Student: The target is a DUF6993 domain-containing protein from Microbacteriaceae: MRSSRLFAPVALVAALALAGCSSEEAQPPAETTAAAEPTQAAPAAFVPGGTASDNKPIFDETNLQTIATNGSASSVEFVDALSGIGFDKAAMEVTFDRTNVDLEADYIIVSVKIGEECLVGQRGPRGYTSDIVAPVSTGKCLIGLTQPITW

The starting minibinder is: DLEKALEEVHKEFPDYVAFHPYKKDIFRVGPPKSKGELKKKLEEYGLEVEEDPDYFYIRPKEQ

Predicted structure:
């Protein structure tokens, strides 16, 4: 059966090996992805005593989750979500979520001061952006009108 | 100085705005709906304004 013994050409095996682009023919999604569950970045976590850089991942993940839960999330909701993760309210500043004519603000900015650094996140019309920046000379993160965090 | 100018601008501006540092001698703000008026006010205080879709970037004019 000369034709039949072609059934296992190495070429077939090689083609299968490239299936799924990056060796996922055996998509034991668990095995490759199980040992690779860490391939998505480890879930962000609050780092007690950590720097702004240590805590930026959880700061951003928390703010993004707040937005995903409520696309019109209030300033209170941003503050409460961050506080619930472990950030200190006394180190936070947040802008108002309403304008002086009682319209929804286009931008909400929330900041957390950690040491001599500020984690600053902005929810704007195009989405979320964030950065680590130096504090202003007063020791705060923002210059402007912010909502008192009294709750 | 840049921080002092921004303190005065936000007090005079009718909308709620807050600025934050970005880089040395550069502050940012998400531009409000009244951004043309904000830009004009900042320029009256001797500041340069550069805009992208998410921010005004604010720096002192070169002296």
């Amino acid at each position: 059966m000369r034709s039949s013994r072609l059934f296992a050409p190495v070429a077939l095996v090689a083609a299968l090996a490239l299936a799924g682009c990056s060796s996922e023919e055996a998509q034991p999604p668990a095995e490759t992805t199980a040992a690779a569950e860490p391939t998505q970045a480890a879930p962000a976590a609050f780092v007690p005593g950590g720097t702004a850089s240590d805590n930026k991942p959880i700061f951003d993940e928390t703010n993004l989750q707040t937005i995903a839960t409520n696309g019109s999330a209030s300033s209170v909701e941003f503050v409460d979500a961050l506080s619930g993760i472990g950030f200190d309210k006394a180190a936070m500043e947040v802008t108002f979520d309403r304008t002086n004519v009682d319209l929804e603000a286009d931008y909400i900015i929330v900041s957390v001061k950690i040491g001599e650094e500020c984690l600053v996140g902005q929810r704007g019309p195009r989405g979320y952006t964030s950065d680590i920046v130096a504090p202003v000379s007063t020791g705060k993160c923002l210059i402007g009108l912010t909502q008192p965090i009294t709750w | 100085d840049l921080e002092k100018a921004l303190e005065e601008v936000h007090k005079e501006f009718p909308d709620y705005v807050a600025f934050h540092p970005y880089k040395k001698d550069i502050f940012r703000v998400g531009p409000p709906k009244s951004k043309g008026e904000l830009k004009k006010k900042l320029e009256e205080y001797g500041l340069e304004v550069e805009e992208d879709p998410d921010y005004f970037y604010i720096r002192p004019k070169e002296q």

Tutor: Every structure and binding effect here comes from a computed prediction, not a measurement.

Student: What happens with F27S and Y55F in the binder?

Tutor: Predicted affinity decreases sharply, and no reliable complex emerges. Both positions lie in strands. Phe27 rests on the target's Val136 and Ile143, while Tyr55 hydrogen-bonds to its Thr129. Serine gives up the hydrophobic ring and phenylalanine the hydroxyl, so either replacement could be responsible.

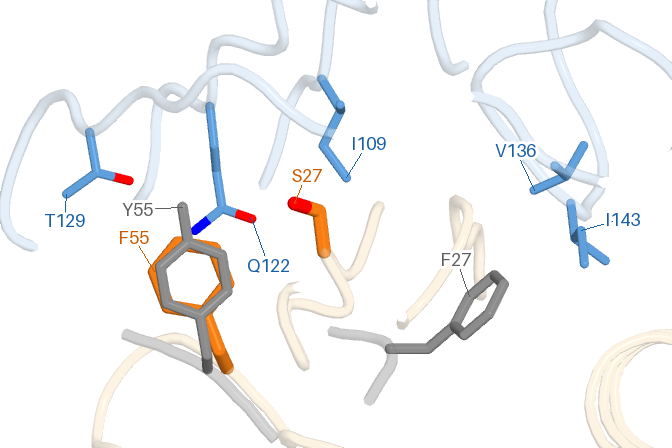
F27S and Y55F overlaid on the earlier pose near target Thr129, Val136 and Ile143, with old side chains gray, new ones orange and target residues blue. Only one of the repeated predictions is pictured each time, with dashes for its possible hydrogen bonds; some don't hold up in repeat predictions, and the text doesn't count them.

Student: And H20F with P31A?

Tutor: This design comes out behind in the prediction. In the binder's first strand, His20 meets only target Val120, whereas phenylalanine also reaches Ile109, Gln122 and Leu142. In a binder loop, alanine mostly loses Pro31's contact with target Tyr107, although Asp54 and Tyr55 of the binder now engage that residue. The contacts don't clearly explain the decline.

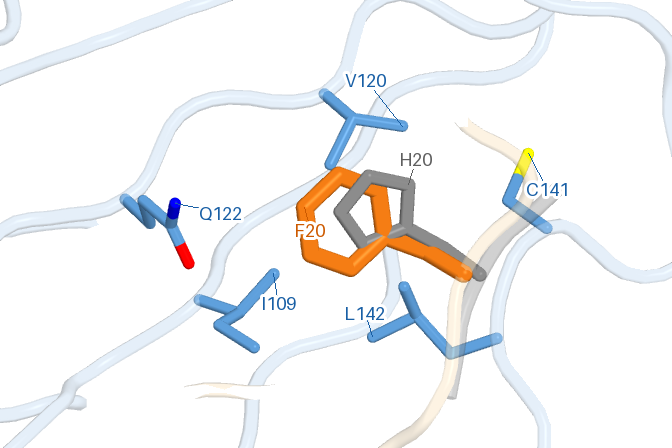
H20F beside target Ile109, Val120, Gln122 and Leu142.

Student: What about D15M, P21D and V29L?

Tutor: They are predicted to be very damaging, leaving no dependable binding arrangement. The binder's Asp15 and Val29 only graze the target, but Pro21 sits against its Val133 and Val136. A charge on that hydrophobic patch is a plausible cause, though it isn't tested alone.

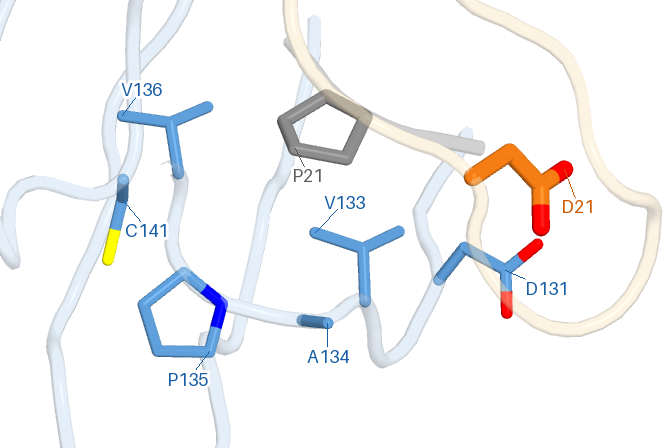
P21D near target Asp131, Val133 and Val136.

Student: How do D15F, A18G and P53K fare?

Tutor: They fall far behind, and the prediction cannot place the binder with confidence. All lie in binder loops. Asp15 is peripheral, Ala18 nestles against target Leu142 and Gly144, and Pro53 touches target Arg126. Glycine may loosen its loop, and lysine may repel that arginine.

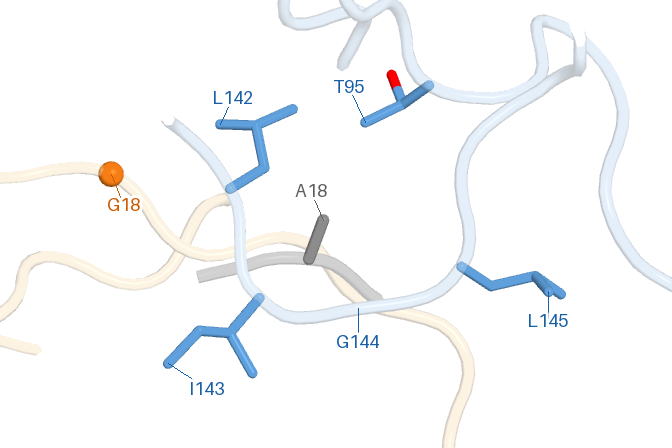
A18G overlaid on the earlier pose beside target Leu142 and Gly144.

Student: What do E3L and A18T do?

Tutor: The predicted effect is strongly negative. Glu3, in the binder's first helix, hydrogen-bonds to target Ser137 and lies against Val136 and Ile143. Leucine keeps only the Ile143 contact, which the binder's Glu7 now loses. Thr18 trades target Gly144 for Thr95 and a hydrogen bond to Leu145's backbone. The missing Ser137 bonds may outweigh that gain.

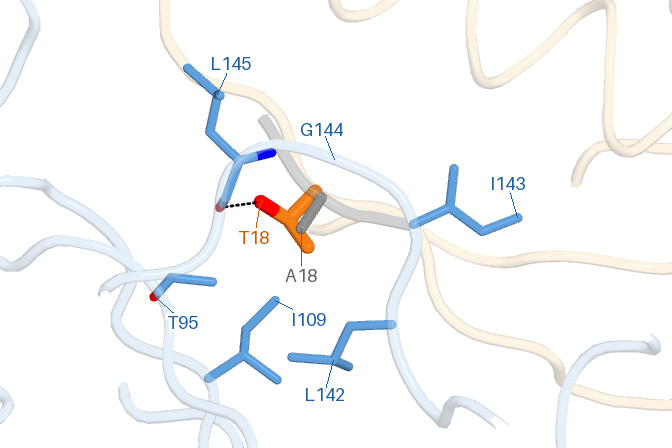
A18T among target Thr95, Leu142, Gly144 and Leu145.

Student: And V17T with V29F?

Tutor: That design is far inferior by the score, with no trustworthy complex. The binder's Val17 bonds to target Leu145 backbone to backbone, which threonine could also do. Val29 hardly reaches the target, so a bulky ring there might disturb the binder's own fold. The contacts leave the cause open.

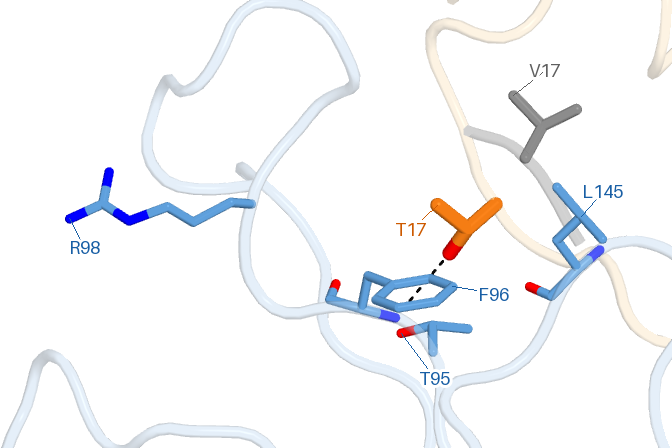
V17T near target Phe96 and Leu145.

Student: What comes of E7Y and H20Y?

Tutor: The pair is predicted to be tolerated, with essentially no change, so the start remains the best design so far. Tyr7 leans on target Ile143 as glutamate does. Tyr20 adds target Ile109 and Leu142, plus a hydrogen bond to Gln122. Extra contacts need not improve a prediction.

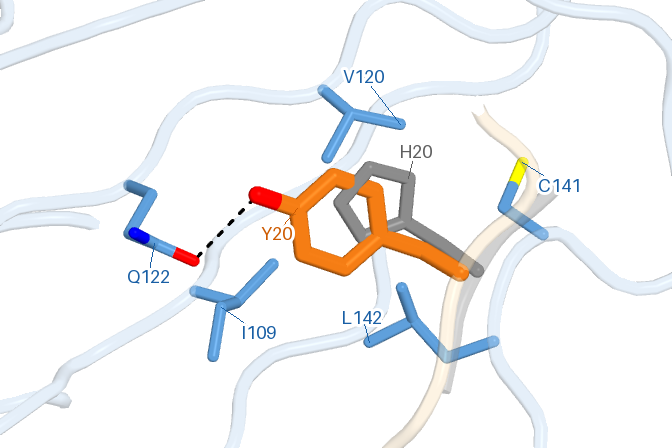
H20Y beside target Ile109, Val120, Gln122 and Leu142.

Student: How about D15E, H20I and G30P?

Tutor: Predicted affinity increases, and all three carry forward in the best design so far. Glu15 stays peripheral. Ile20 covers target Ile109, Val120 and Leu142 with a branched hydrophobic side chain well suited to a strand. Pro30 gives up glycine's backbone bond to target Gln122 but settles on Tyr107 and Ile109, while the binder's Tyr55 now bonds to Gln122. Better coverage of this hydrophobic surface probably helps, though no single replacement can take the credit.

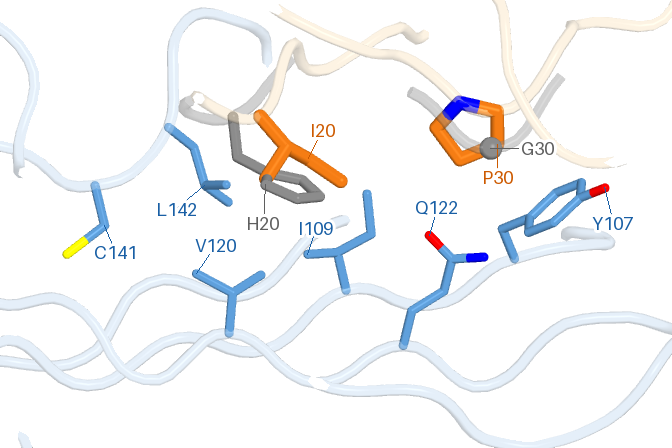
H20I and G30P with target Tyr107, Ile109, Val120 and Leu142.

Student: From there, what do E3Y and E7D do?

Tutor: They come out behind in the prediction. Tyr3 touches target Thr138 and Ile143 but forfeits the Ser137 hydrogen bonds, and the shorter Asp7 scarcely reaches Ile143. Both changes plausibly weaken the helix's hold on this target loop.

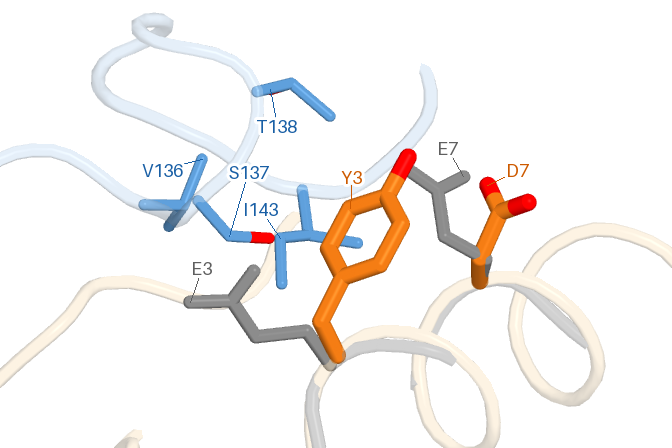
E3Y and E7D near target Ser137, Thr138 and Ile143.

Student: And P14L with I20R?

Tutor: The predicted effect is negative. In its binder loop, Leu14 keeps proline's backbone bond to target Asn100. Arg20 gains a hydrogen bond to target Gln122 and a salt bridge with Asp131, but loses Leu142. A charge may sit poorly on this hydrophobic patch, or the loop may miss proline's stiffness.

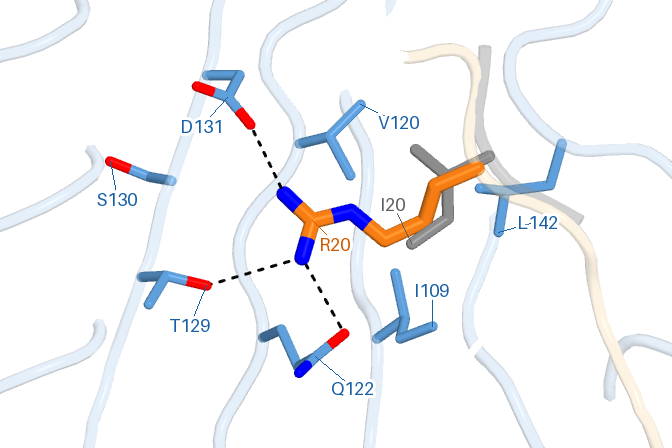
I20R among target Val120, Gln122, Asp131 and Leu142.

Student: What about R28K and D54E?

Tutor: They are predicted to be advantageous, and both join the best design so far. Arg28, in the binder's second strand, has only a marginal contact with target Asp131 by now. Lysine forms a salt bridge there and hydrogen-bonds to Gln122. In a binder loop, Glu54 still touches target Arg126, but swaps aspartate's salt bridge for a backbone bond to Tyr107. With both charges conserved, the gain probably reflects side-chain reach and shape.

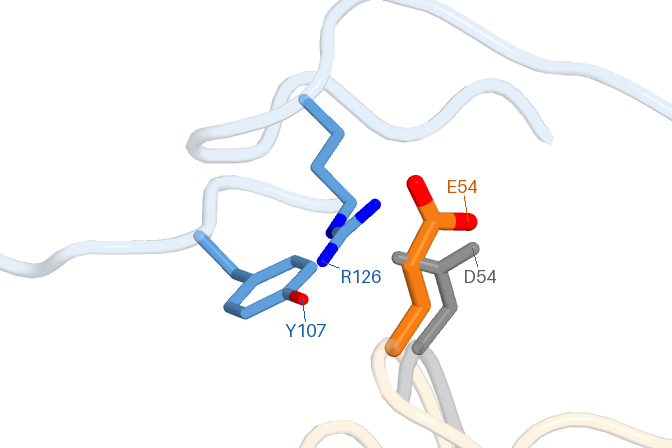
D54E beside target Tyr107 and Arg126.

Student: How do E3L, Y16F and F27L compare with that?

Tutor: Predicted affinity decreases steeply, and the binder finds no convincing placement. Leu3 cannot make glutamate's bonds to target Ser137, and Leu27 offers less surface to Val136 and Ile143. Phe16 removes the hydroxyl from a loop tyrosine that lies against target Phe96, Thr99, Asn100 and Leu145. Any of these could matter.

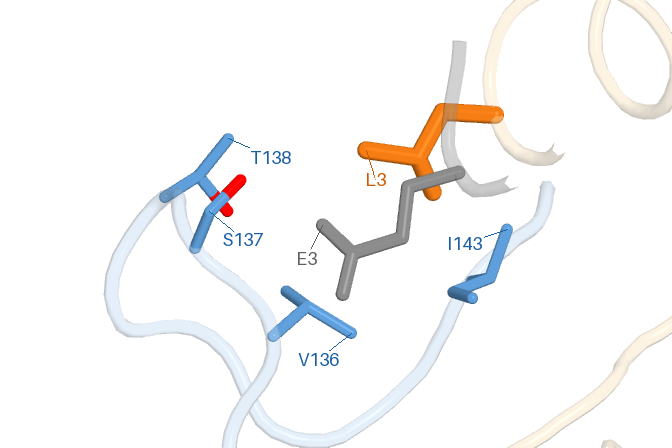
E3L near target Val136, Ser137 and Ile143.

Student: And E3W, E7R and Y16F?

Tutor: This design is far inferior by the score, and its position on the target is uncertain. The binder's helix exchanges two glutamates for a bulky ring and a positive charge beside target Ile143. That may spoil the fit, but the effect can't be separated from Y16F.

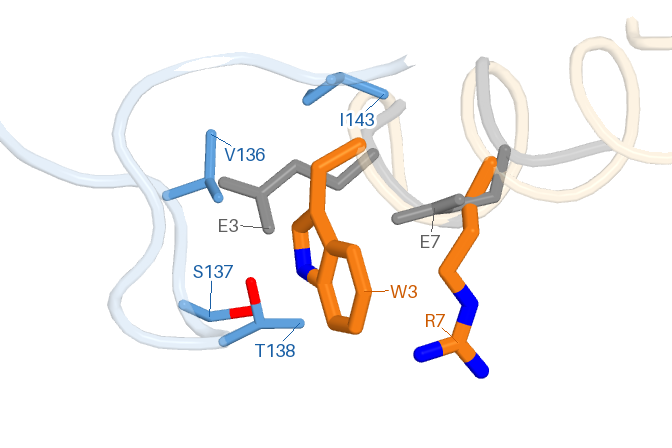
E3W and E7R near target Ser137 and Ile143.

Student: What happens with L6A and P30D?

Tutor: The predicted effect is severely negative, without a credible complex. The binder's helical Leu6 presses on target Ile143, and Pro30 on Tyr107 and Ile109. Shrinking one and charging the other probably weakens separate hydrophobic contacts at once.

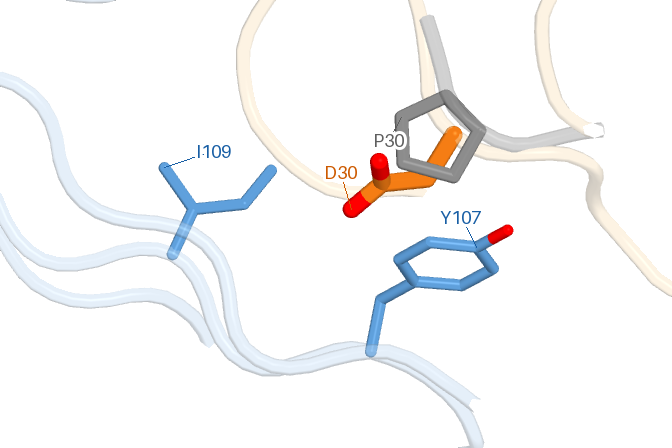
P30D overlaid on the earlier pose beside target Tyr107 and Ile109.

Student: What of E7L, P14S and Y16F?

Tutor: They come out far behind in the prediction. Leu7 keeps target Ile143, and Ser14 keeps the backbone bond to Asn100. Phe16, however, holds only target Leu145, losing Phe96, Thr99 and Asn100. Elsewhere in the binder, His10 gains target Leu145 and Glu54 loses its bond to Tyr107. Every design with Y16F drops heavily, suggesting that the hydroxyl helps seat the ring, though that replacement never appears alone.

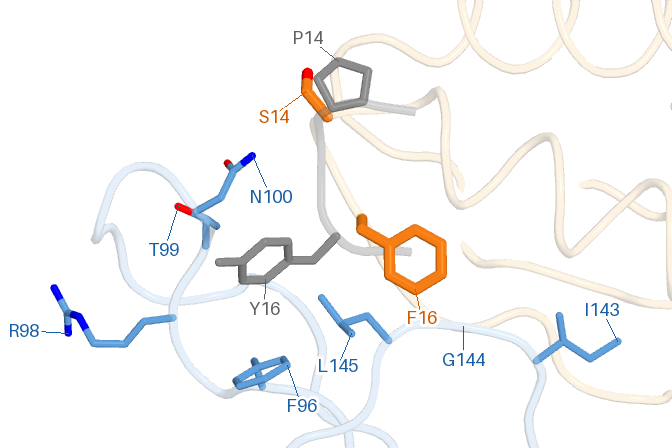
Y16F and P14S near target Phe96, Thr99, Asn100 and Leu145.

Student: And P31K with K33R?

Tutor: Predicted affinity increases, so both are kept. In this binder loop, neither Pro31 nor Lys31 touches the target consistently. Lys33 brushes target Asp106, and Arg33 brushes Leu103 instead. The binder's Glu54 now bonds to target Tyr107 through its side chain instead of its backbone. These small shifts don't really explain the gain.

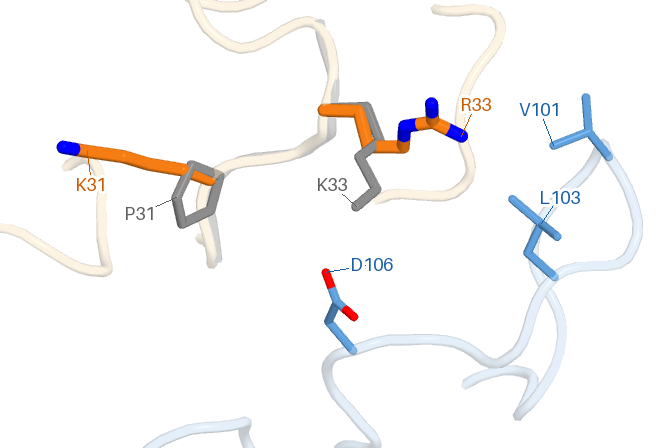
K33R and P31K near target Leu103 and Asp106.

Student: Which design is best overall?

Tutor: That one, which carries D15E, H20I, R28K, G30P, P31K, K33R and D54E. It is far ahead of the start in the prediction, with a confidently modelled interface.

Its sequence is: DLEKALEEVHKEFPEYVAFIPYKKDIFKVPKPRSKGELKKKLEEYGLEVEEDPEYFYIRPKEQ

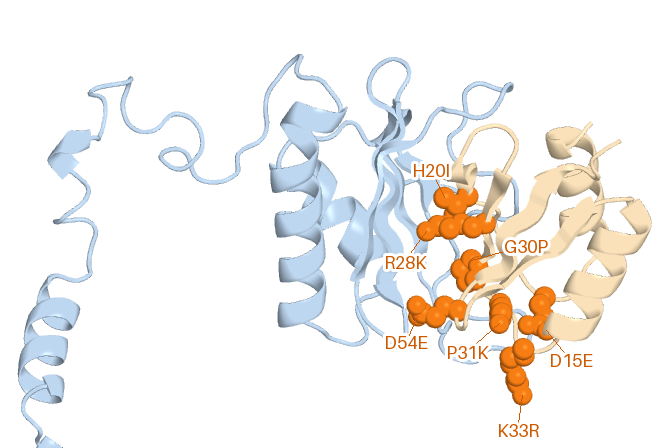
The final complex, with the target pale blue, the binder pale orange and side chains that differ from the start as orange spheres.

Student: So what does this target want from a binder?

Tutor: The predictions favor a snug grip on its loop around Ile143. The binder's Leu6, Phe19 and Phe27 provide hydrophobic cover there, while the backbones of Val17 and Phe19 bond to target Leu145 and Ile143. They also favor keeping the binder's Glu3 for its hydrogen bonds to target Ser137, and Tyr16 for its fit against target Phe96, Thr99 and Asn100.

Over the target's strands, the preferred binder has compact nonpolar residues: Ile20 on Ile109 and Val120, Pro21 on Val133, and Pro30 on Ile109 and nearby Tyr107. Polar partners complete the site, with the binder's Lys28 pairing with target Asp131 and Gln122, its Tyr55 with Gln122, and its Glu54 with Tyr107.

Because the replacements come in groups, each preference is an inference. Still, the predictions favor avoiding charges at binder positions 20, 21 and 30, smaller side chains at 6 and 27, and the loss of Glu3, Ala18 or the hydroxyl of Tyr16.